# Editing a minibinder against a DUF4157 domain-containing protein

The target was a DUF4157 domain-containing protein from Planctomycetota.

Target sequence: MHSRISQRAWTLWLLTWAAPWSLVGAMFGLLGLATGGGAQRTGRVLEFWGGVPAWILGKMPIAGGASAITLGHVVLARSRPLLDQTRSHEAIHVAQYELLGPFFIPAYLGYSLWLWCVGLDPYFDNPFEKEAYGVSETRAPHQH

Starting binder: QERLEDDPNYQRALGYEEEGDDMPSEDYERMIAQLPESLERARQRGMSPEFYELYRAQQEGIAAFDRAMLAVRERQAAAQ

Here is the predicted structure of the unmutated complex.
């Protein structure tokens, strides 16, 4: 009884805490739907593919274009098969948004800027991306 | 080398192309062409074998789908 109410309240908190970025994601998701894309829900995550957001992802000037991006509780992918293929990676980013809320993006970009300034890679050396790939050895020895 | 109809990536790409993929073939070609440089830079960074394998596996899976999209379009063009 109380655990079900507490679970709903906790879920509402997580949705609210990440909501600024989820709203940005939903805006692009609706644009995708309006331009020929599709949508589905997986748990508390809204997933979108296709349309104008997919075109933008393919044009991004990173390592062969982006296959998917996470904004709060929204995932945007180039296609439904690529969404299925990358879902576990993007789910780690959702958890990062749930931990840091609206501060996730500033934290990610702050790490990326610092890494670039000290001569490291803003993406490959970023701990948020290492976590999303499932790299285990970087996190074990000095967990605070 | 194997029959395309037996390739799961080809079947997923065929289904998605029939849903109406608007991405130009040039974008698929560019994304595929850029990937070897990304893998080489990742390898040269001295990543642990675990990290490199996780990164490589994800990137090659994505590229396999992108190649399958081009194969679908090439086969459809040849049939006309």
């Amino acid at each position: 009884m109380h655990s079900r109410i507490s679970q709903r309240a906790w879920t509402l908190w997580l949705l609210t805490w990440a909501a600024p970025w989820s709203l940005v994601g939903a805006m692009f998701g609706l644009l995708g739907l309006a331009t020929g894309g599709g949508a589905q829900r997986t748990g508390r995550v809204l997933e979108f593919w296709g349309g104008v957001p997919a075109w933008i992802l393919g044009k991004m000037p990173i390592a062969g274009g982006a296959s998917a991006i996470t904004l709060g509780h929204v995932v945007l992918a180039r296609s439904r098969p690529l969404l299925d293929q990358t879902r576990s990676h993007e789910a780690i980013h959702v958890a990062q948004y749930e931990l840091l809320g609206p501060f996730f993006i500033p934290a990610y970009l702050g790490y990326s800027l610092w890494l670039w300034c000290v001569g490291l890679d803003p993406y490959f050396d970023n701990p948020f991306e290492k976590e999303a790939y499932g790299v285990s050895e970087t996190r074990a020895p000095h967990q605070h | 080398q194997e029959r395309l109809e037996d390739d799961p990536n080809y079947q997923r790409a065929l289904g998605y192309e029939e849903e109406g993929d608007d991405m130009p073939s040039e974008d698929y070609e560019r994304m595929i062409a850029q990937l070897p440089e990304s893998l080489e830079r990742a390898r040269q960074r001295g990543m642990s074998p675990e990290f490199y394998e996780l990164y490589r596996a994800q990137q090659e899976g994505i590229a396999a789908f992108d190649r399958a999209m081009l194969a679908v379009r090439e086969r459809q063009a040849a049939a006309q």

Every structure and binding effect described here was computed, not measured.

## Phe51Met/Gln58Glu/Ile62Phe

Phe51Met/Gln58Glu/Ile62Phe, all in binder helix 4, left the predicted hold looser than that of the parent sequence, the best design so far. The binder shifted, and Phe62 added target Gln85 and Thr86 to isoleucine's contacts. However, Met51 traded target Lys130, Tyr133 and Val135 for Phe124, and position 58 lost its hydrogen bond to target His89. Those losses probably outweighed the gain.

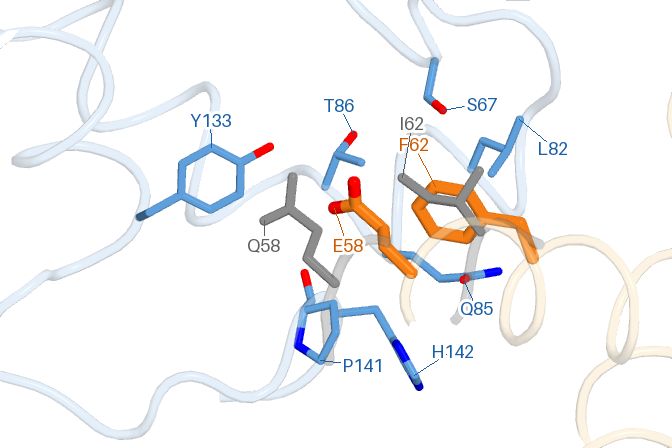
Ile62Phe and Gln58Glu with target Gln85, Thr86 and Tyr133, showing old side chains in gray, new ones in orange and target residues in blue. Here and below, any dashes link polar atoms that lie close in one sampled model; the text counts only contacts that most of the models share.

## Asp27Glu/Phe51Met/Gln58Glu/Ile62Phe

With Asp27Glu/Phe51Met/Gln58Glu/Ile62Phe, predicted affinity fell far below that of the unchanged parent sequence, and no reliable pose emerged. Only Asp27Glu, in helix 3, distinguished this step from the previous one. Asp27 had formed a salt bridge with target Lys59, but the previous variant lost that too, so the contacts did not explain the further drop.

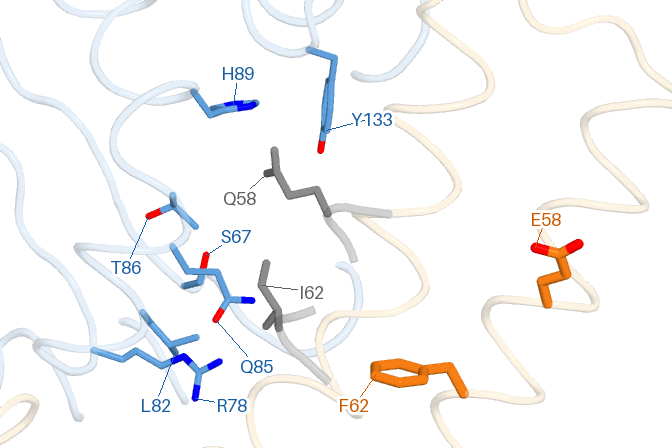
Ile62Phe and Gln58Glu overlaid on the parent pose, with target Leu82, His89 and Tyr133.

## Phe51Met/Leu54Arg/Ile62Phe

The modelled effect of Phe51Met/Leu54Arg/Ile62Phe was improved engagement, and this became the parent sequence. Leu54 had rested against target Val135; the longer Arg54 also reached Tyr133 and donated hydrogen bonds to the backbone of Tyr133 and Gly134. In a shifted pose, flexible Met51 kept phenylalanine's partners and added target Phe124, while Phe62 covered target Ser67, Leu82, Gln85 and Thr86. The advantage over the first step lay in gaining Arg54, keeping Gln58, or both.

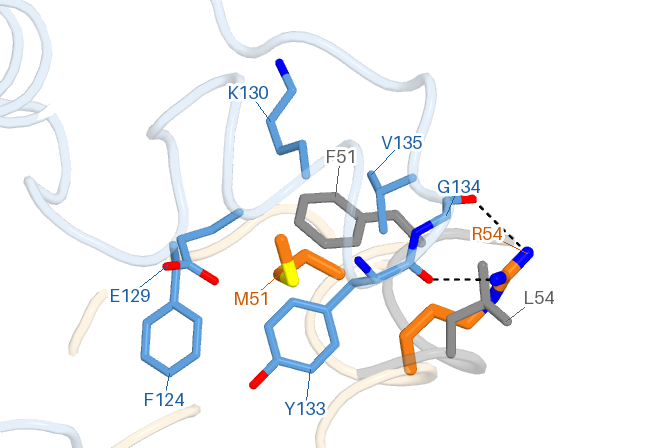
Phe51Met and Leu54Arg with target Phe124, Lys130, Tyr133, Gly134 and Val135.

## Glu19Ser/Arg41Ala/Phe62Gln

Glu19Ser/Arg41Ala/Phe62Gln left the predicted grip far looser than the parent sequence's, with the binder's placement uncertain. Binder Glu19 had paired with target Arg80, Arg41 had touched target Ala63, and Phe62 had covered the patch around target Leu82. Giving up a salt bridge and so much packing surface together probably cost too much.

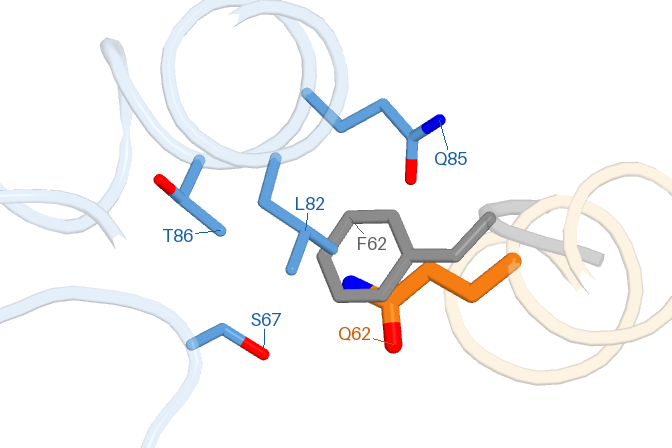
Phe62Gln with target Ser67, Leu82, Gln85 and Thr86.

## Gln34Asp/Leu35Glu/Met47Ala

With Gln34Asp/Leu35Glu/Met47Ala, computed affinity increased, and all three edits entered the parent sequence. Neither helix 3 position had made a lasting contact before; now Asp34 just grazed target Gly64, and Glu35 still made none. In the following loop, Ala47 sat against target Phe124 as methionine had. The contacts offered no clear reason for the gain.

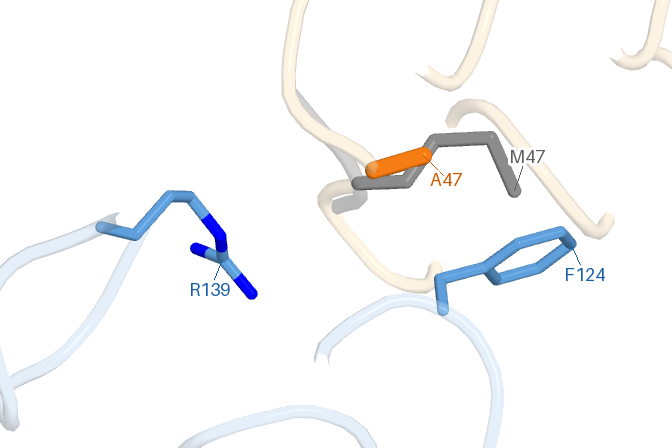
Met47Ala with target Phe124 and Arg139.

## Ser38Ala/Gln58Glu/Gln59Lys

The predicted effect of Ser38Ala/Gln58Glu/Gln59Lys was greatly reduced engagement, with no dependable complex. In the parent sequence, Ser38 hydrogen-bonded to the backbone of target Ala63, Gln58 bonded to target Tyr133, and Gln59 had no regular partner. Losing the serine hydroxyl may have mattered, although this step did not separate it from the new charges.

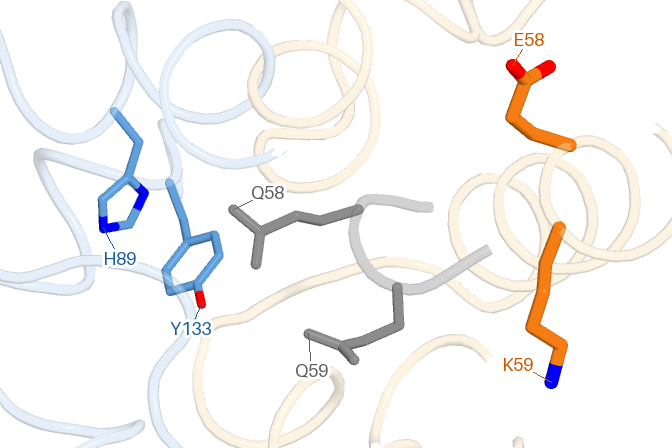
Gln58Glu and Gln59Lys overlaid on the parent pose, with target His89 and Tyr133.

## Ser48Lys/Glu50Phe/Phe65Leu

Ser48Lys/Glu50Phe/Phe65Leu made the modelled hold much looser and left the pose unresolved. Binder Ser48 had hydrogen-bonded to target Glu137, and binder Glu50 to the backbone of target Ser136 and Glu137, which a phenyl ring cannot do. Disturbing these polar contacts seemed a likelier cause than trimming Phe65, which had lain against target Pro81 and Gln85.

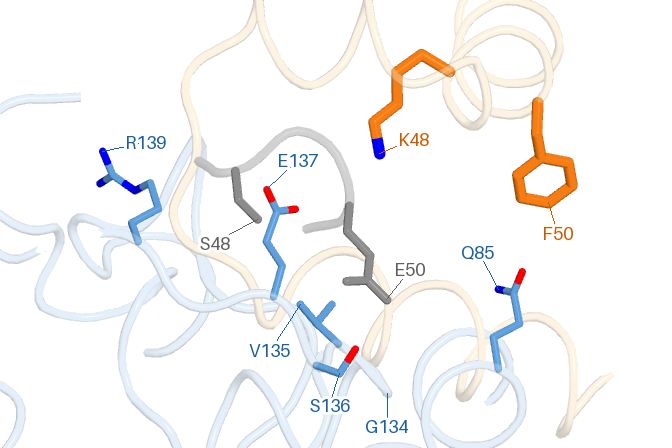
Glu50Phe and Ser48Lys overlaid on the parent pose, with target Val135, Ser136, Glu137 and Arg139.

## Pro49Ile/Glu50Ile/Arg54Glu

With Pro49Ile/Glu50Ile/Arg54Glu, early in helix 4, predicted affinity dropped far below the parent sequence's, and the binder could not be placed reliably. Pro49 had only brushed target Glu137, but Glu50 and Arg54 had both bonded to the target's backbone. Isoleucine's side chain cannot hydrogen-bond, and glutamate cannot replace arginine as a donor, so both attachments were probably lost.

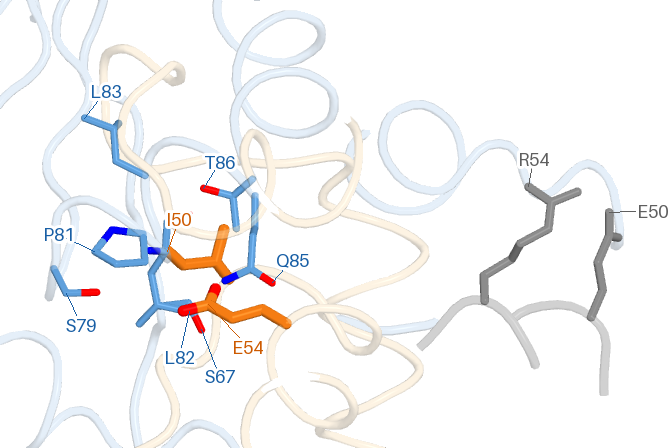
Glu50Ile and Arg54Glu overlaid on the parent pose, with target Ser67, Pro81, Leu82 and Gln85.

## Asp21Glu/Met51Lys/Phe62Asp

The computed effect of Asp21Glu/Met51Lys/Phe62Asp was a large loss of engagement, without a trustworthy pose. Binder loop residue Asp21 had no consistent contact, whereas Met51 had nestled against target Phe124 and Tyr133, and Phe62 against target Leu82. Charges are costly to withdraw from water, which plausibly made them poor substitutes at these packing sites.

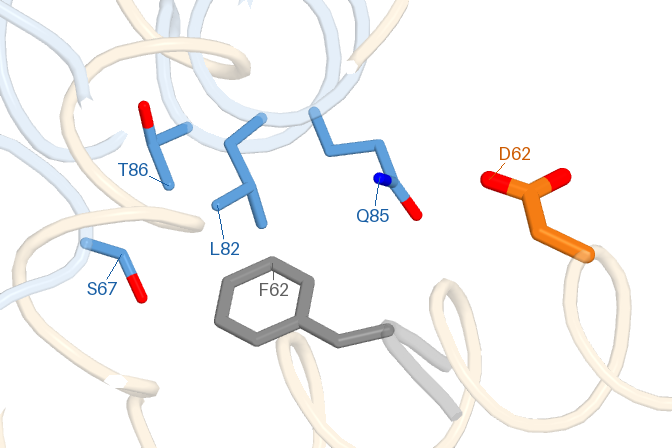
Phe62Asp overlaid on the parent pose, with target Ser67, Leu82, Gln85 and Thr86.

## Glu2Arg/Met51Phe/Arg54Leu

Glu2Arg/Met51Phe/Arg54Leu left the predicted hold far weaker than the parent sequence's. Position 2, in helix 1, stayed out of the interface, and the other edits restored starting residues. Phe51 lacked methionine's contact with target Val135, while Leu54 lost arginine's backbone hydrogen bonds and lay against target Glu137 instead. Binder Gly46 also lost its bond to target Arg139, suggesting that the grip on this whole target loop had slackened.

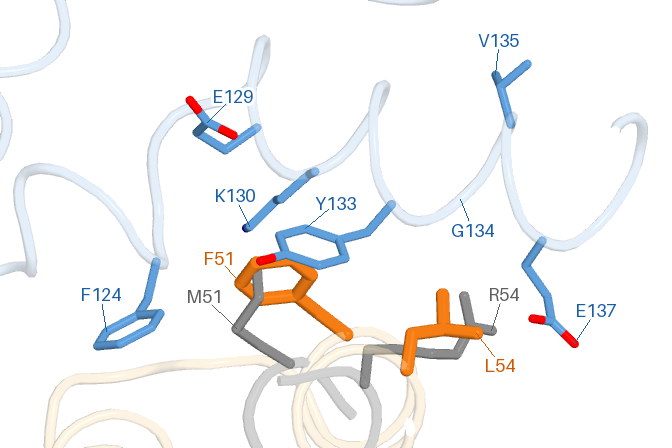
Met51Phe and Arg54Leu with target Phe124, Tyr133, Val135 and Glu137.

## Glu18Arg/Ala57Glu/Gln58Glu/Phe65Leu

With Glu18Arg/Ala57Glu/Gln58Glu/Phe65Leu, predicted affinity rose, and the variant became the parent sequence. Positions 18 and 57 had no stable contacts before or after. Glu58 kept the hydrogen bond to target Tyr133 and added packing there, which binder Tyr55 lost. Leu65 retained target Pro81 and Gln85, while binder Met69 reached Pro81 and the Gly61 backbone bonded to Gln85. The smaller leucine may have let helix 4 settle closer, though no edit was isolated. Gln58Glu and Phe65Leu had both appeared in rejected variants, so their company evidently mattered.

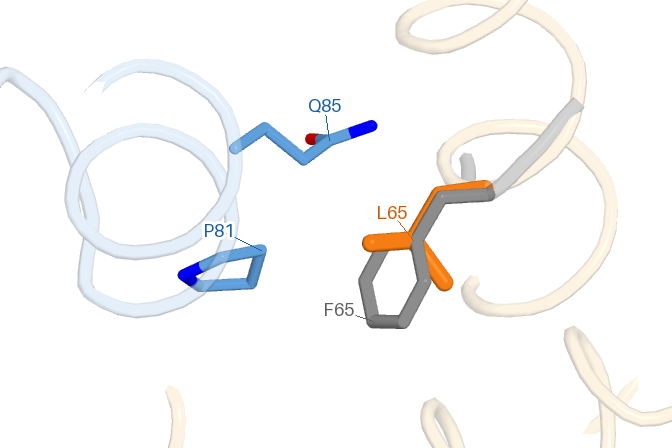
Phe65Leu with target Pro81 and Gln85.

## Tyr16Arg/Glu50Ile/Glu58Leu

The modelled effect of Tyr16Arg/Glu50Ile/Glu58Leu was sharply reduced engagement, with no well-defined complex. Tyr16, in binder helix 2, had lain along target Arg80 and Pro81 and hydrogen-bonded to Asp84; an arginine there might have been repelled by Arg80. The aliphatic replacements at 50 and 58 also removed hydrogen-bonding partners for the target's loop backbone and Tyr133.

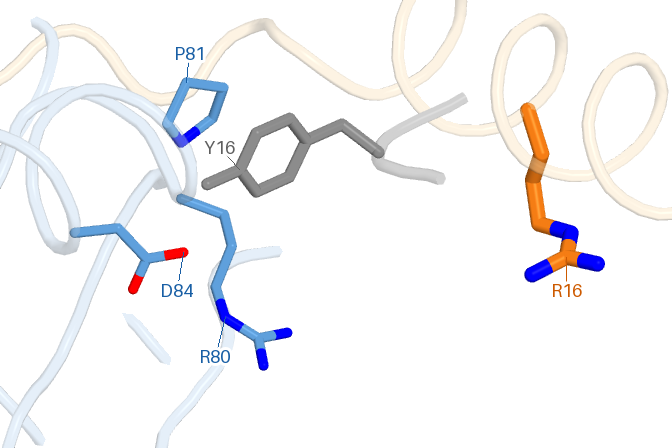
Tyr16Arg overlaid on the parent pose, with target Arg80, Pro81 and Asp84.

## Asp22Arg/Arg54Phe/Met69Ser

Asp22Arg/Arg54Phe/Met69Ser greatly loosened the predicted hold and left the pose in doubt. Binder Asp22 had merely skimmed target Gly36, making the other edits likelier causes. Phenylalanine could not supply Arg54's hydrogen bonds, and serine was probably too short to replace Met69 against target Pro81.

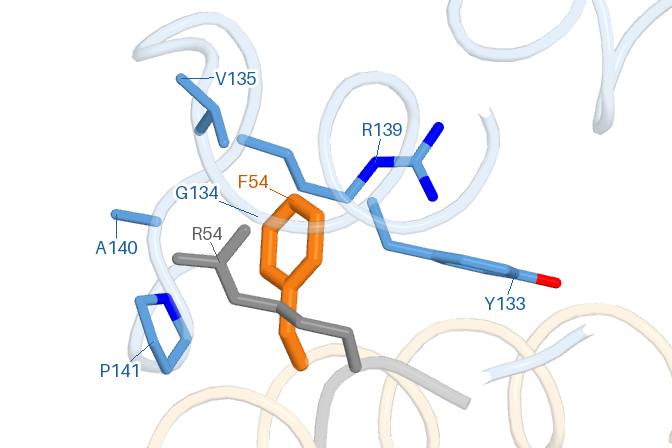
Arg54Phe with target Tyr133, Gly134 and Val135.

## Glu19Asp/Arg45Leu/Arg54Ile

With Glu19Asp/Arg45Leu/Arg54Ile, computed affinity fell steeply relative to the parent sequence. The shorter Asp19 scarcely reached target Arg80, losing that salt bridge despite keeping the charge. Leu45, in helix 3, still touched target Asp121 but lost arginine's salt bridge to it and its contact with target Phe124. Ile54 kept only packing against target Tyr133, and binder Gly46 and Glu50 lost their hydrogen bonds to the adjoining target loop.

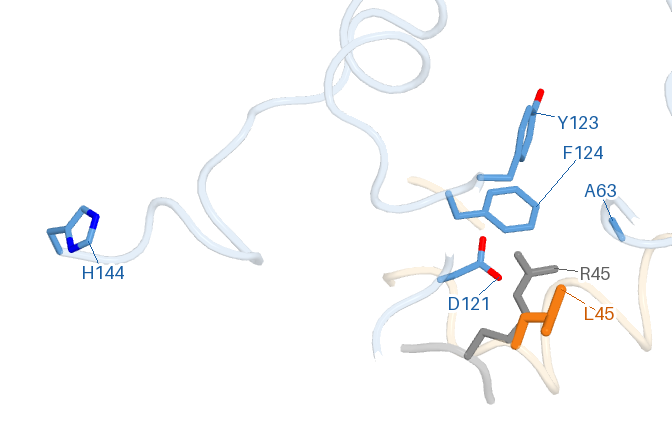
Arg45Leu with target Asp121, Tyr123 and Phe124.

## Asp21Tyr/Glu50Asn/Tyr55Phe

The predicted effect of Asp21Tyr/Glu50Asn/Tyr55Phe was much poorer engagement than the parent sequence's. Tyr21 turned a glancing contact into packing against target Trp49, Arg80 and Pro81, and Phe55 stayed on target Phe124. But Asn50 lost glutamate's backbone hydrogen bonds, the binder moved, and its Glu19 parted from target Arg80. The new aromatic contact apparently could not repay those polar losses.

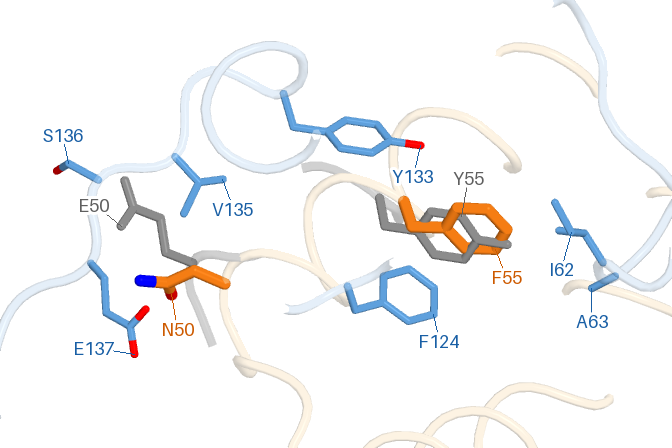
Glu50Asn and Tyr55Phe with target Phe124, Val135, Ser136 and Glu137.

## Asp22Glu/Ala42Phe/Met51Trp/Tyr55Arg

Asp22Glu/Ala42Phe/Met51Trp/Tyr55Arg left the modelled grip far looser, with no credible placement. Binder Asp22 had been peripheral, but Ala42, Met51 and Tyr55 had all converged on target Phe124. Two bulkier side chains and a new charge probably disrupted the fit around that ring.

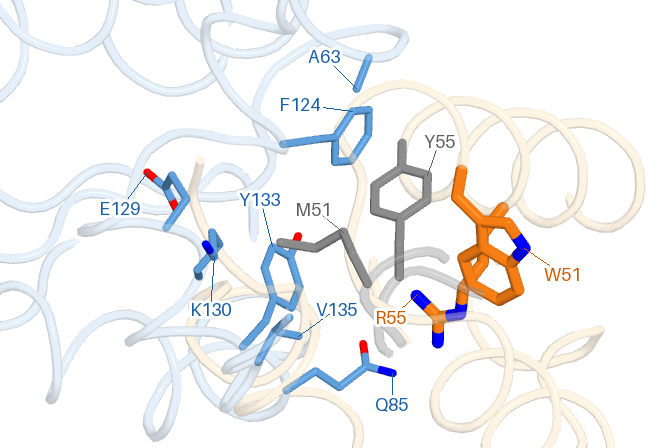
Met51Trp and Tyr55Arg overlaid on the parent pose, with target Phe124, Lys130 and Tyr133.

## The edits carried forward

The best design carried Glu18Arg/Gln34Asp/Leu35Glu/Met47Ala/Phe51Met/Leu54Arg/Ala57Glu/Gln58Glu/Ile62Phe/Phe65Leu. It was predicted to bind far better than the starting binder, through a confidently modelled interface.

Final binder: QERLEDDPNYQRALGYEREGDDMPSEDYERMIADEPESLERARQRGASPEMYERYREEQEGFAALDRAMLAVRERQAAAQ

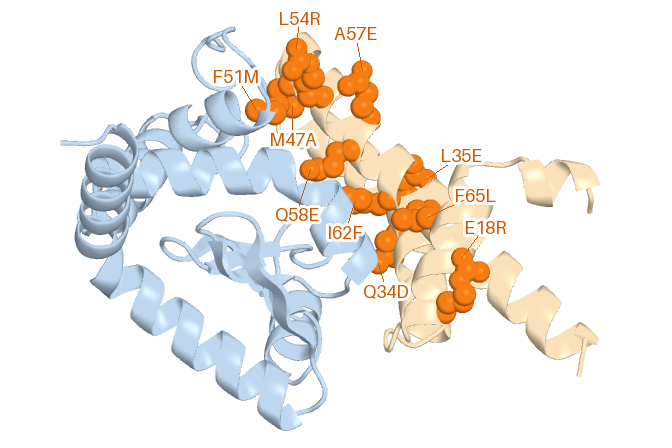
The whole final complex, with the target pale blue, the binder pale orange and side chains that differ from the start as orange spheres.

The predictions favored a binder whose helix 4 hydrogen-bonded to the target backbone from Tyr133 to Glu137, using arginine at 54 as a donor and glutamate at 50 as an acceptor. Every variant replacing either fared far worse, although always alongside other edits.

For packing, they favored flexible Met51, small Ala42 and Ala47, and aromatic Tyr55 around target Phe124. Binder Phe62 covered target Leu82, Leu65 and Met69 met target Pro81, and either glutamine or glutamate at 58 could bond to target Tyr133. From the neighboring helices, Tyr16 bonded to target Asp84, while long, charged Glu19 and Arg45 paired with target Arg80 and Asp121, respectively.

With the caution that the edits came in groups, the predictions argued against hydrophobic residues at binder positions 50 and 54, charge or large rings at 51, polar residues at 62, shortened salt-bridge partners, and added bulk around target Phe124.